User: Which surface of this blue (type 1) copper domain-containing protein does the minibinder cover?

Target: MLNKAETTVTNMETAVFNNPTKTPHFESSVPEHGSVLAGPVINVVINFNFDLAKNSSISIKRSAQEFGQGELVLDSNKLSMRRAMDSGAPDGTYTVTYQACWPDKSCHQGSFQFAVTRSKQDDFKDQTNRKEITLDLLNSSFEPENIRISKGTKITWVNKDVVEHYINTDPHPGHNYYKDQNSKLLKTNESYSLVFTKSGLYPYHCSAHADYMTGNILVD

Starting binder: QRATFETTEERDRYLHELRQEYIRLQASPNKDAARLVELDRRGKEVFGDMSSKEKAEYRRKYL

Backbone model:
């Protein structure tokens, strides 16, 4: 099996989502439209191929209630904007509405949806009783693929494979959802470590095998 | 030399067999590193030629 945890049975109950609306210059988002997640994201991140202005905005709503927290953050390269999501956000379908504003003061509105479904945590190995955890990179997989941890847990990935691997935050190839989660190329027995302090979901992959080598960390 | 296939089932079986051989060799005490690298290269090449729909279907069935 190239990428799947042996015990994972994806509950493919397809949430019904409204069609997204993309603004000019839209490239990608995390979460991607139509995602069904095991918990809230740390940020909704939206990526563009043209500079954004500071008056851009992101709302994250379920049943008319806002679950975005804090102010919009424009990345230093001005090509990405992000807003934190309440880590206690309940299960359900979320509508992200965003205003992409440009240096000429024009704005366009876009939207997309994702769901939070905590029953998907059944697919996660519970390690919330540990302060330090080692994950293996083996057979072009993260072992375990999906892991649930407590705040402050240190994860060390060790490459046990003959072939070389990366640890990269989503999305591929921009890798900007959680910028600390980006390693150098890891040769056999090399490792990368990271301490996770903010509650939420952290999707990631290996850039050398981005089509099938994926994983998730969920921080309580 | 790129592998070619008459059917999607033949391609998917080839990918699965590459993975099974990789797992077997990786677990062996006398690993053939050059062979493991070659199996990985072949798998990436075939997988990279697949559409997003084909990748998703392969993952569902074999992974």
């Amino acid at each position: 099996m190239l990428n799947k945890a042996e015990t994972t049975v994806t509950n493919m109950e397809t949430a019904v989502f409204n069609n997204p609306t993309k603004t000019p210059h839209f490239e990608s988002s995390v979460p991607e439209h139509g995602s069904v997640l095991a918990g809230p994201v740390i940020n909704v991140v939206i990526n563009f191929n043209f500079d954004l202005a500071k008056n851009s905005s992101i709302s994250i709503k379920r049943s008319a209630q806002e679950f975005g927290q804090g102010e919009l953050v424009l990345d230093s390269n001005k090509l990405s904007m992000r807003r934190a999501m309440d880590s206690g956000a309940p299960d359900g379908t979320y509508t992200v509405t965003y205003q992409a504003c440009w240096p000429d003061k024009s704005c366009h509105q876009g939207s997309f949806q994702f769901a939070v479904t905590r029953s998907k945590q059944d697919d996660f190995k519970d390690q919330t009783n540990r302060k330090e955890i080692t994950l293996d990179l083996l057979n072009s997989s993260f072992e375990p693929e999906n892991i649930r941890i407590s705040k402050g847990t240190k994860i060390t990935w060790v490459n046990k494979d003959v072939v070389e691997h990366y640890i990269n935050t989503d999305p591929h190839p921009g890798h900007n959802y959680y910028k600390d989660q980006n390693s150098k190329l890891l040769k056999t027995n090399e490792s990368y470590s990271l301490v996770f302090t903010k509650s939420g979901l952290y999707p990631y992959h290996c850039s050398a095998h981005a089509d099938y080598m994926t994983g998730n960390i969920l921080v309580d | 030399q790129r592998a070619t296939f008459e059917t999607t089932e033949e391609r998917d079986r080839y990918l699965h067999e590459l993975r099974q051989e990789y797992i077997r060799l990786q677990a062996s005490p006398n690993k053939d590193a050059a062979r493991l690298v070659e199996l990985d290269r072949r798998g990436k090449e075939v997988f990279g030629d697949m559409s997003s729909k084909e990748k998703a279907e392969y993952r569902r069935k074999y992974l």

Advisor: It covers a patch made mostly of loops, spanning target residues L138 to S141, K160 to V163, and A208, H209, D211 and Y212. Binder helix 1 meets the first two stretches, helix 2 runs from V162 to Y212, and helix 3 reaches D211 and Y212. All structures and outcomes here are computed, not measured.

User: What does R59K do in binder helix 3?

Advisor: It ranks about level with the start, which remains the working design. R59 hydrogen-bonds to the backbone of target D211 and rests against target Y212. Lysine keeps the positive charge and the Y212 contact but loses the bond, which therefore seems dispensable.

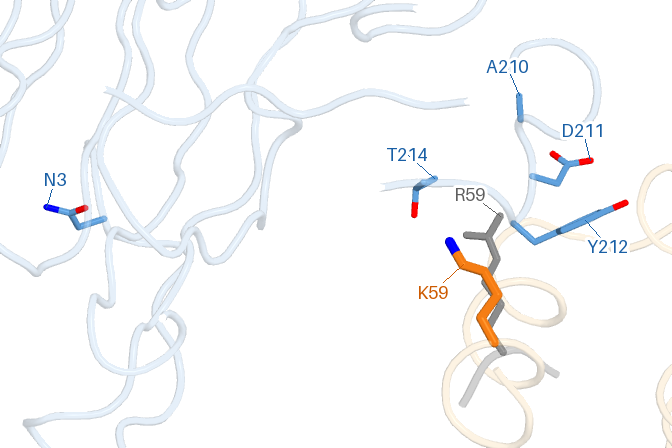
R59K near target D211 and Y212, with the old side chain gray, the new one orange and target residues blue. The close-ups each come from a single predicted structure, whose polar contacts are dashed; some don't hold up in repeat predictions, and the text doesn't count them.

User: And A33L, in helix 2?

Advisor: This variant is expected to be a far weaker binder. A33 only grazes target V162, and with leucine the binder cannot be placed reliably. There may be too little room for a larger side chain.

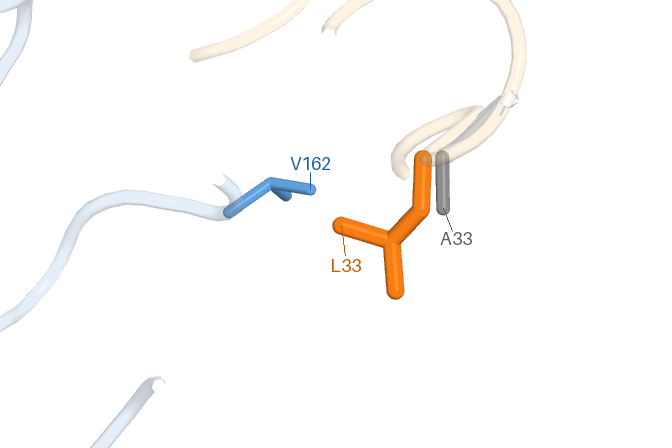
A33L laid onto the earlier design's pose, beside target V162.

User: What about L36M, a turn further along?

Advisor: It ranks far lower. L36 makes a nonpolar contact with target V162, whereas the methionine variant has no dependable pose. Both residues are hydrophobic, so leucine's branched shape probably matters.

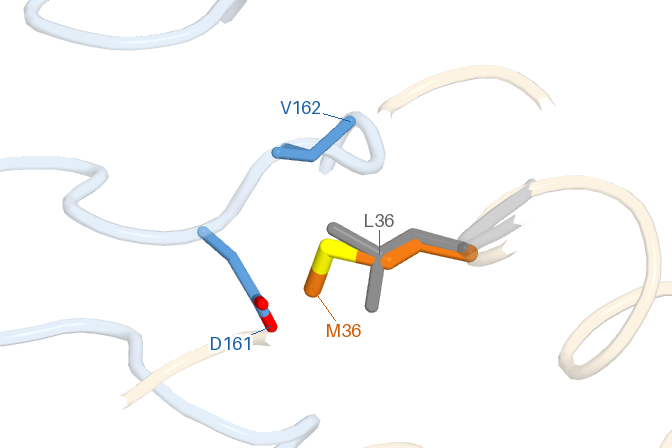
L36M overlaid on the earlier pose, with target D161 and V162.

User: How does Q26M fare in helix 1?

Advisor: It is predicted to be tolerated, without a gain, so Q26 stays. Glutamine touches target L138 and hydrogen-bonds to target D161. Methionine instead lies against D161 and V162, while binder D40 gains packing with target H209. The new packing may offset the lost bond.

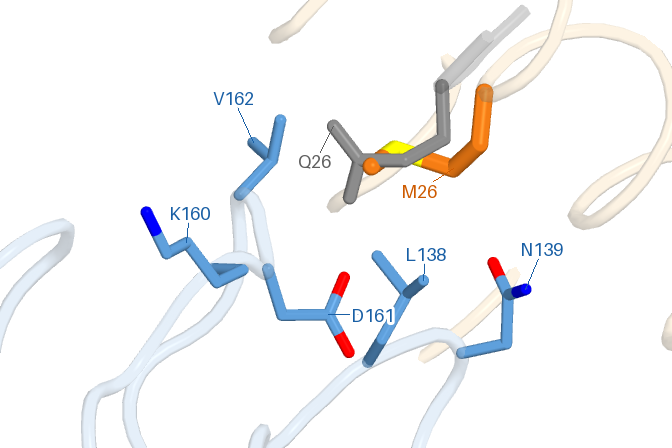
Q26M with target L138, D161 and V162.

User: And Q26H?

Advisor: Histidine underperforms in silico. Glutamine's contacts with target L138 and D161 give way to an uncertain pose. Since methionine is tolerated, the trouble may be a rigid ring replacing a long, flexible chain.

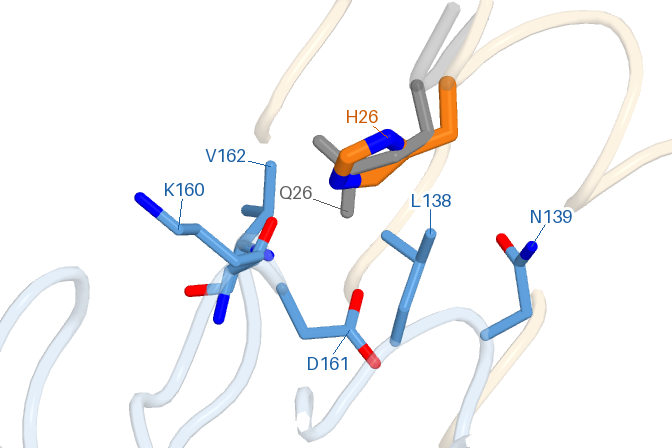
Q26H beside target L138, D161 and V162.

User: What happens with Q26S?

Advisor: It also ranks lower, and its placement is unreliable. Serine can form hydrogen bonds but is probably too short to reach target L138 and D161 as glutamine does. Together, these substitutions suggest that reach and flexibility matter more here than polarity.

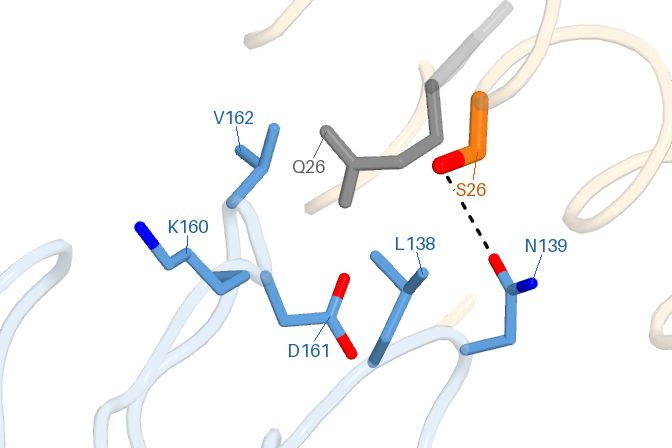
Q26S alongside target L138, D161 and V162.

User: Back in helix 2, what does A33V do?

Advisor: It is predicted to be severely damaging. Alanine's faint contact with target V162 is replaced by no trustworthy arrangement. Valine is a poorer helix former, but leucine suits helices and fares badly too, so bulk is the likelier shared cause.

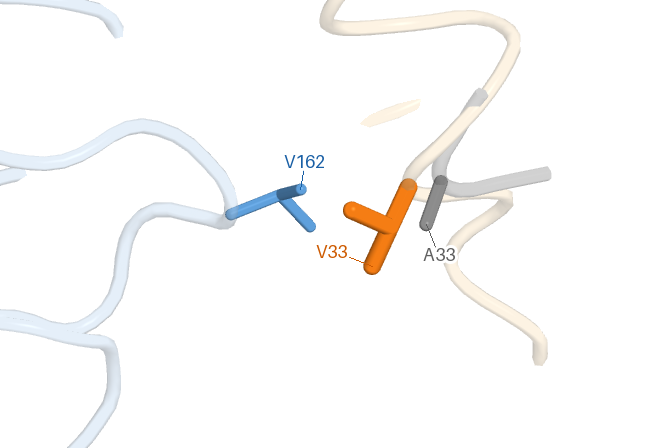
A33V placed on the earlier pose, next to target V162.

User: How about D40R in the same helix?

Advisor: This variant is far inferior by the score. D40 sits against target V163 and hydrogen-bonds to target H209, while arginine leaves the pose unresolved. It reverses the charge, adds length and removes a hydrogen-bond acceptor, any of which could be responsible.

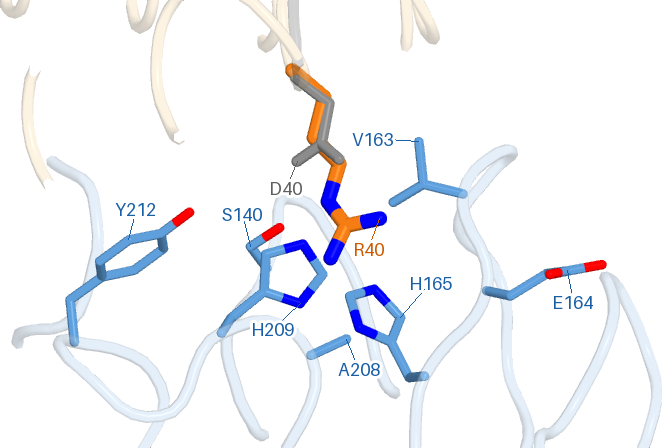
D40R overlaid on the earlier pose, among target residues including V163, H209 and Y212.

User: What does Y58M do in helix 3?

Advisor: The ranking hardly moves, so Y58 stays. Neither side chain touches the target consistently. Elsewhere, binder Q26 trades its hydrogen bond to target D161 for one to the backbone of V162, and binder D40 gains packing with target H209. Again, the bond between Q26 and D161 looks replaceable.

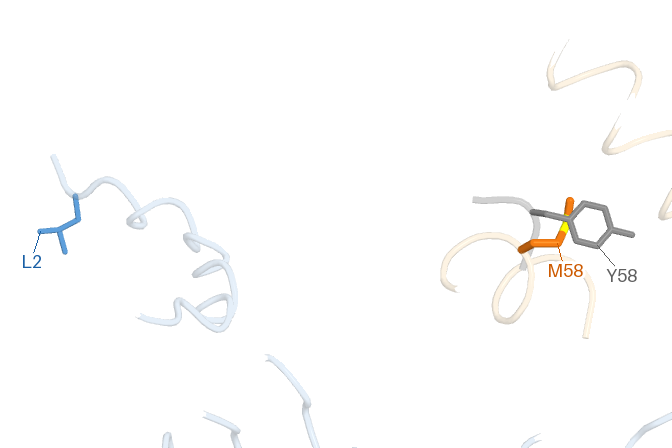
Y58M with target L2.

User: And F47H, in helix 2?

Advisor: It underperforms badly in silico. F47 lies against target D211 and Y212, but the histidine variant finds no reliable placement. A smaller, more polar ring probably cannot replace phenylalanine's broad nonpolar face beside the tyrosine.

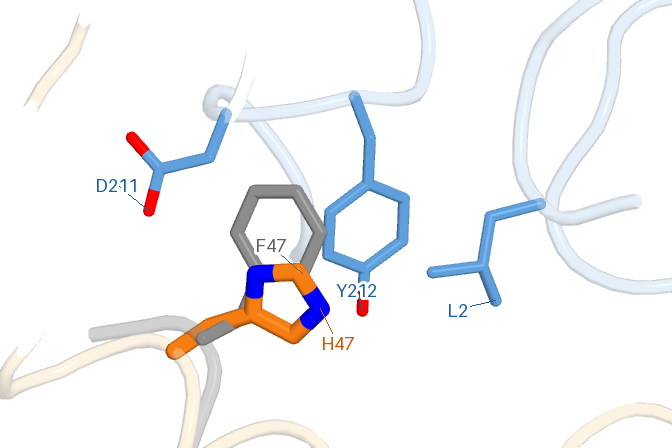
F47H laid onto the earlier pose, with target D211 and Y212.

User: What comes of I23L in helix 1?

Advisor: A much weaker binder is expected, so the start is still the working design. I23 contacts target N139, and with leucine the pose becomes uncertain. The two residues are isomers, which points to the position of the branch, though this contact alone does not explain so large a drop.

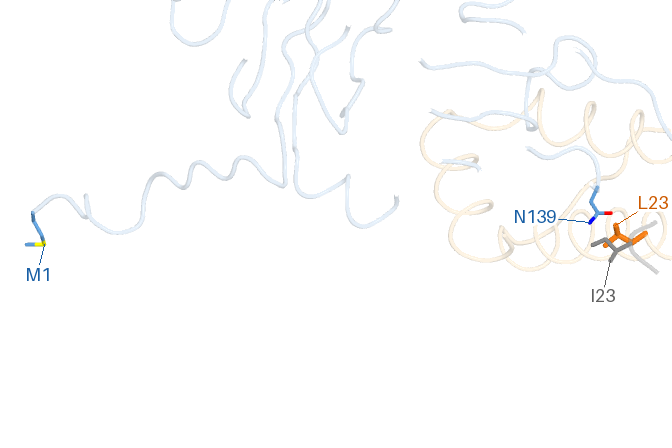
I23L with target M1 and N139.

User: How does K44I fare in helix 2?

Advisor: It ranks higher and becomes the working design. Both lysine and isoleucine touch target H209, and binder D40 now packs against that histidine as well as hydrogen-bonding to it. A compact nonpolar side chain may seat the ring better than a flexible, charged one.

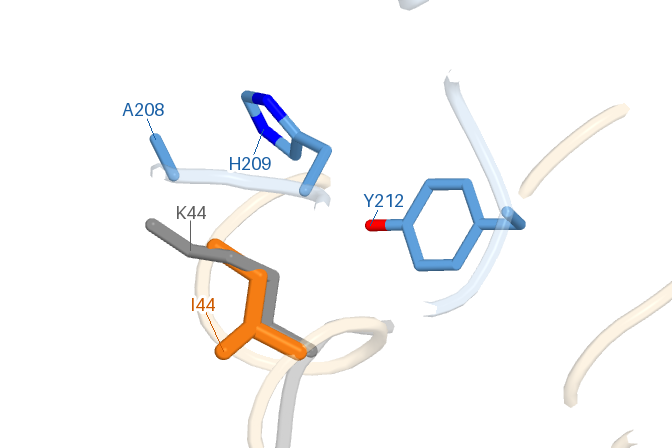
K44I near target A208, H209 and Y212.

User: With I44 in place, what does R59K do?

Advisor: It is predicted to be neutral, and the working design keeps R59. This time lysine retains both the backbone hydrogen bond to target D211 and the contact with Y212. Either long, positive side chain appears to serve.

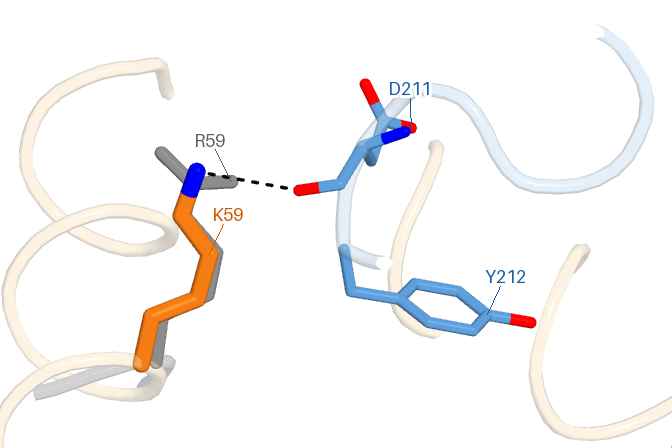
R59K beside target D211 and Y212.

User: What about R42E, in helix 2?

Advisor: It outperforms the working design in silico and is carried forward with K44I. Neither arginine nor glutamate has a lasting target contact here, so the contacts do not explain the gain. Reversing the charge might ease repulsion among the binder's own positive residues.

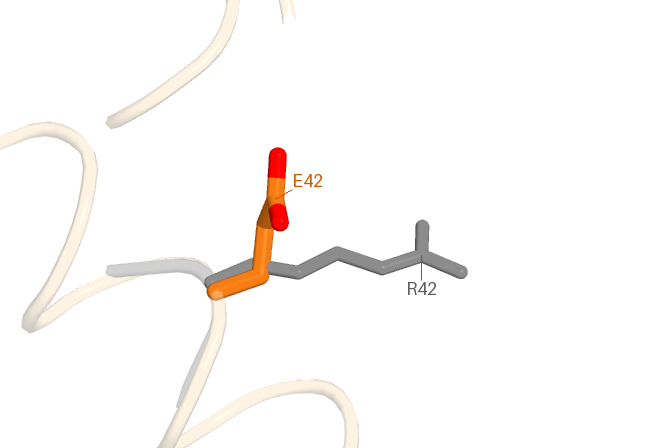
R42E, with no target residue close enough to be drawn.

User: And G43F, next door?

Advisor: This substitution is predicted to be advantageous and joins the working design. Glycine makes no steady target contact, whereas phenylalanine reaches target Y212. Binder L63, in the terminal loop, now meets Y212 too. The ring plausibly fills empty space beside the tyrosine, and replacing glycine may also steady the helix.

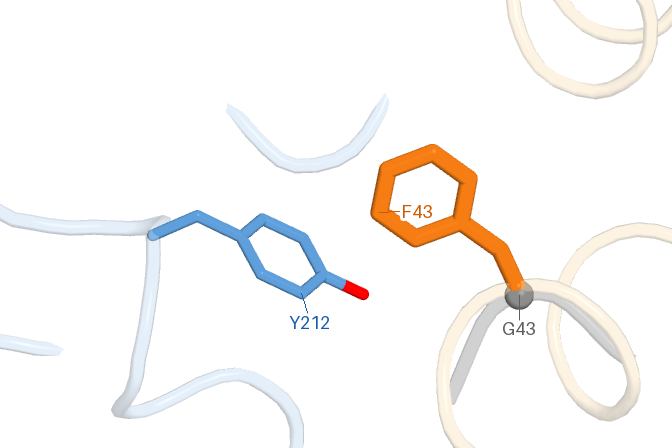
G43F with target Y212.

User: Which design is best overall?

Advisor: The one carrying R42E, G43F and K44I. It ranks far higher than the start, and its interface is predicted with confidence.

Final binder: QRATFETTEERDRYLHELRQEYIRLQASPNKDAARLVELDREFIEVFGDMSSKEKAEYRRKYL

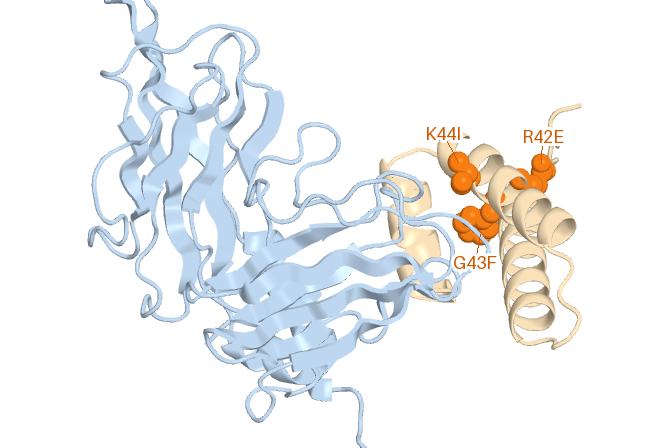
The whole final complex, with the target pale blue, the binder pale orange and the side chains that differ from the start as orange spheres.

User: What does this target want from a binder?

Advisor: The predictions favor nonpolar packing around target H209 and Y212, with binder I44 against the histidine and aromatic F43 and F47, joined by L63, against the tyrosine. They also favor particular branched shapes, namely binder I23 at target N139 and binder L36 at target V162. Binder position 26 suits a long, flexible chain such as glutamine or methionine.

Among the polar contacts, the predictions support keeping binder D40 at target H209, and accept arginine or lysine at binder position 59. Binder R19 hydrogen-bonds to target N139 and S141, binder Y22 does so to target D161, and binder K55 forms a salt bridge with target D211, though no variant tests these three. Outside the contacts, glutamate is preferred to arginine at binder position 42.

The changes to avoid in the binder, by these predictions, are added bulk at 33, histidine or serine at 26, arginine at 40, histidine at 47, and the seemingly conservative I23L and L36M.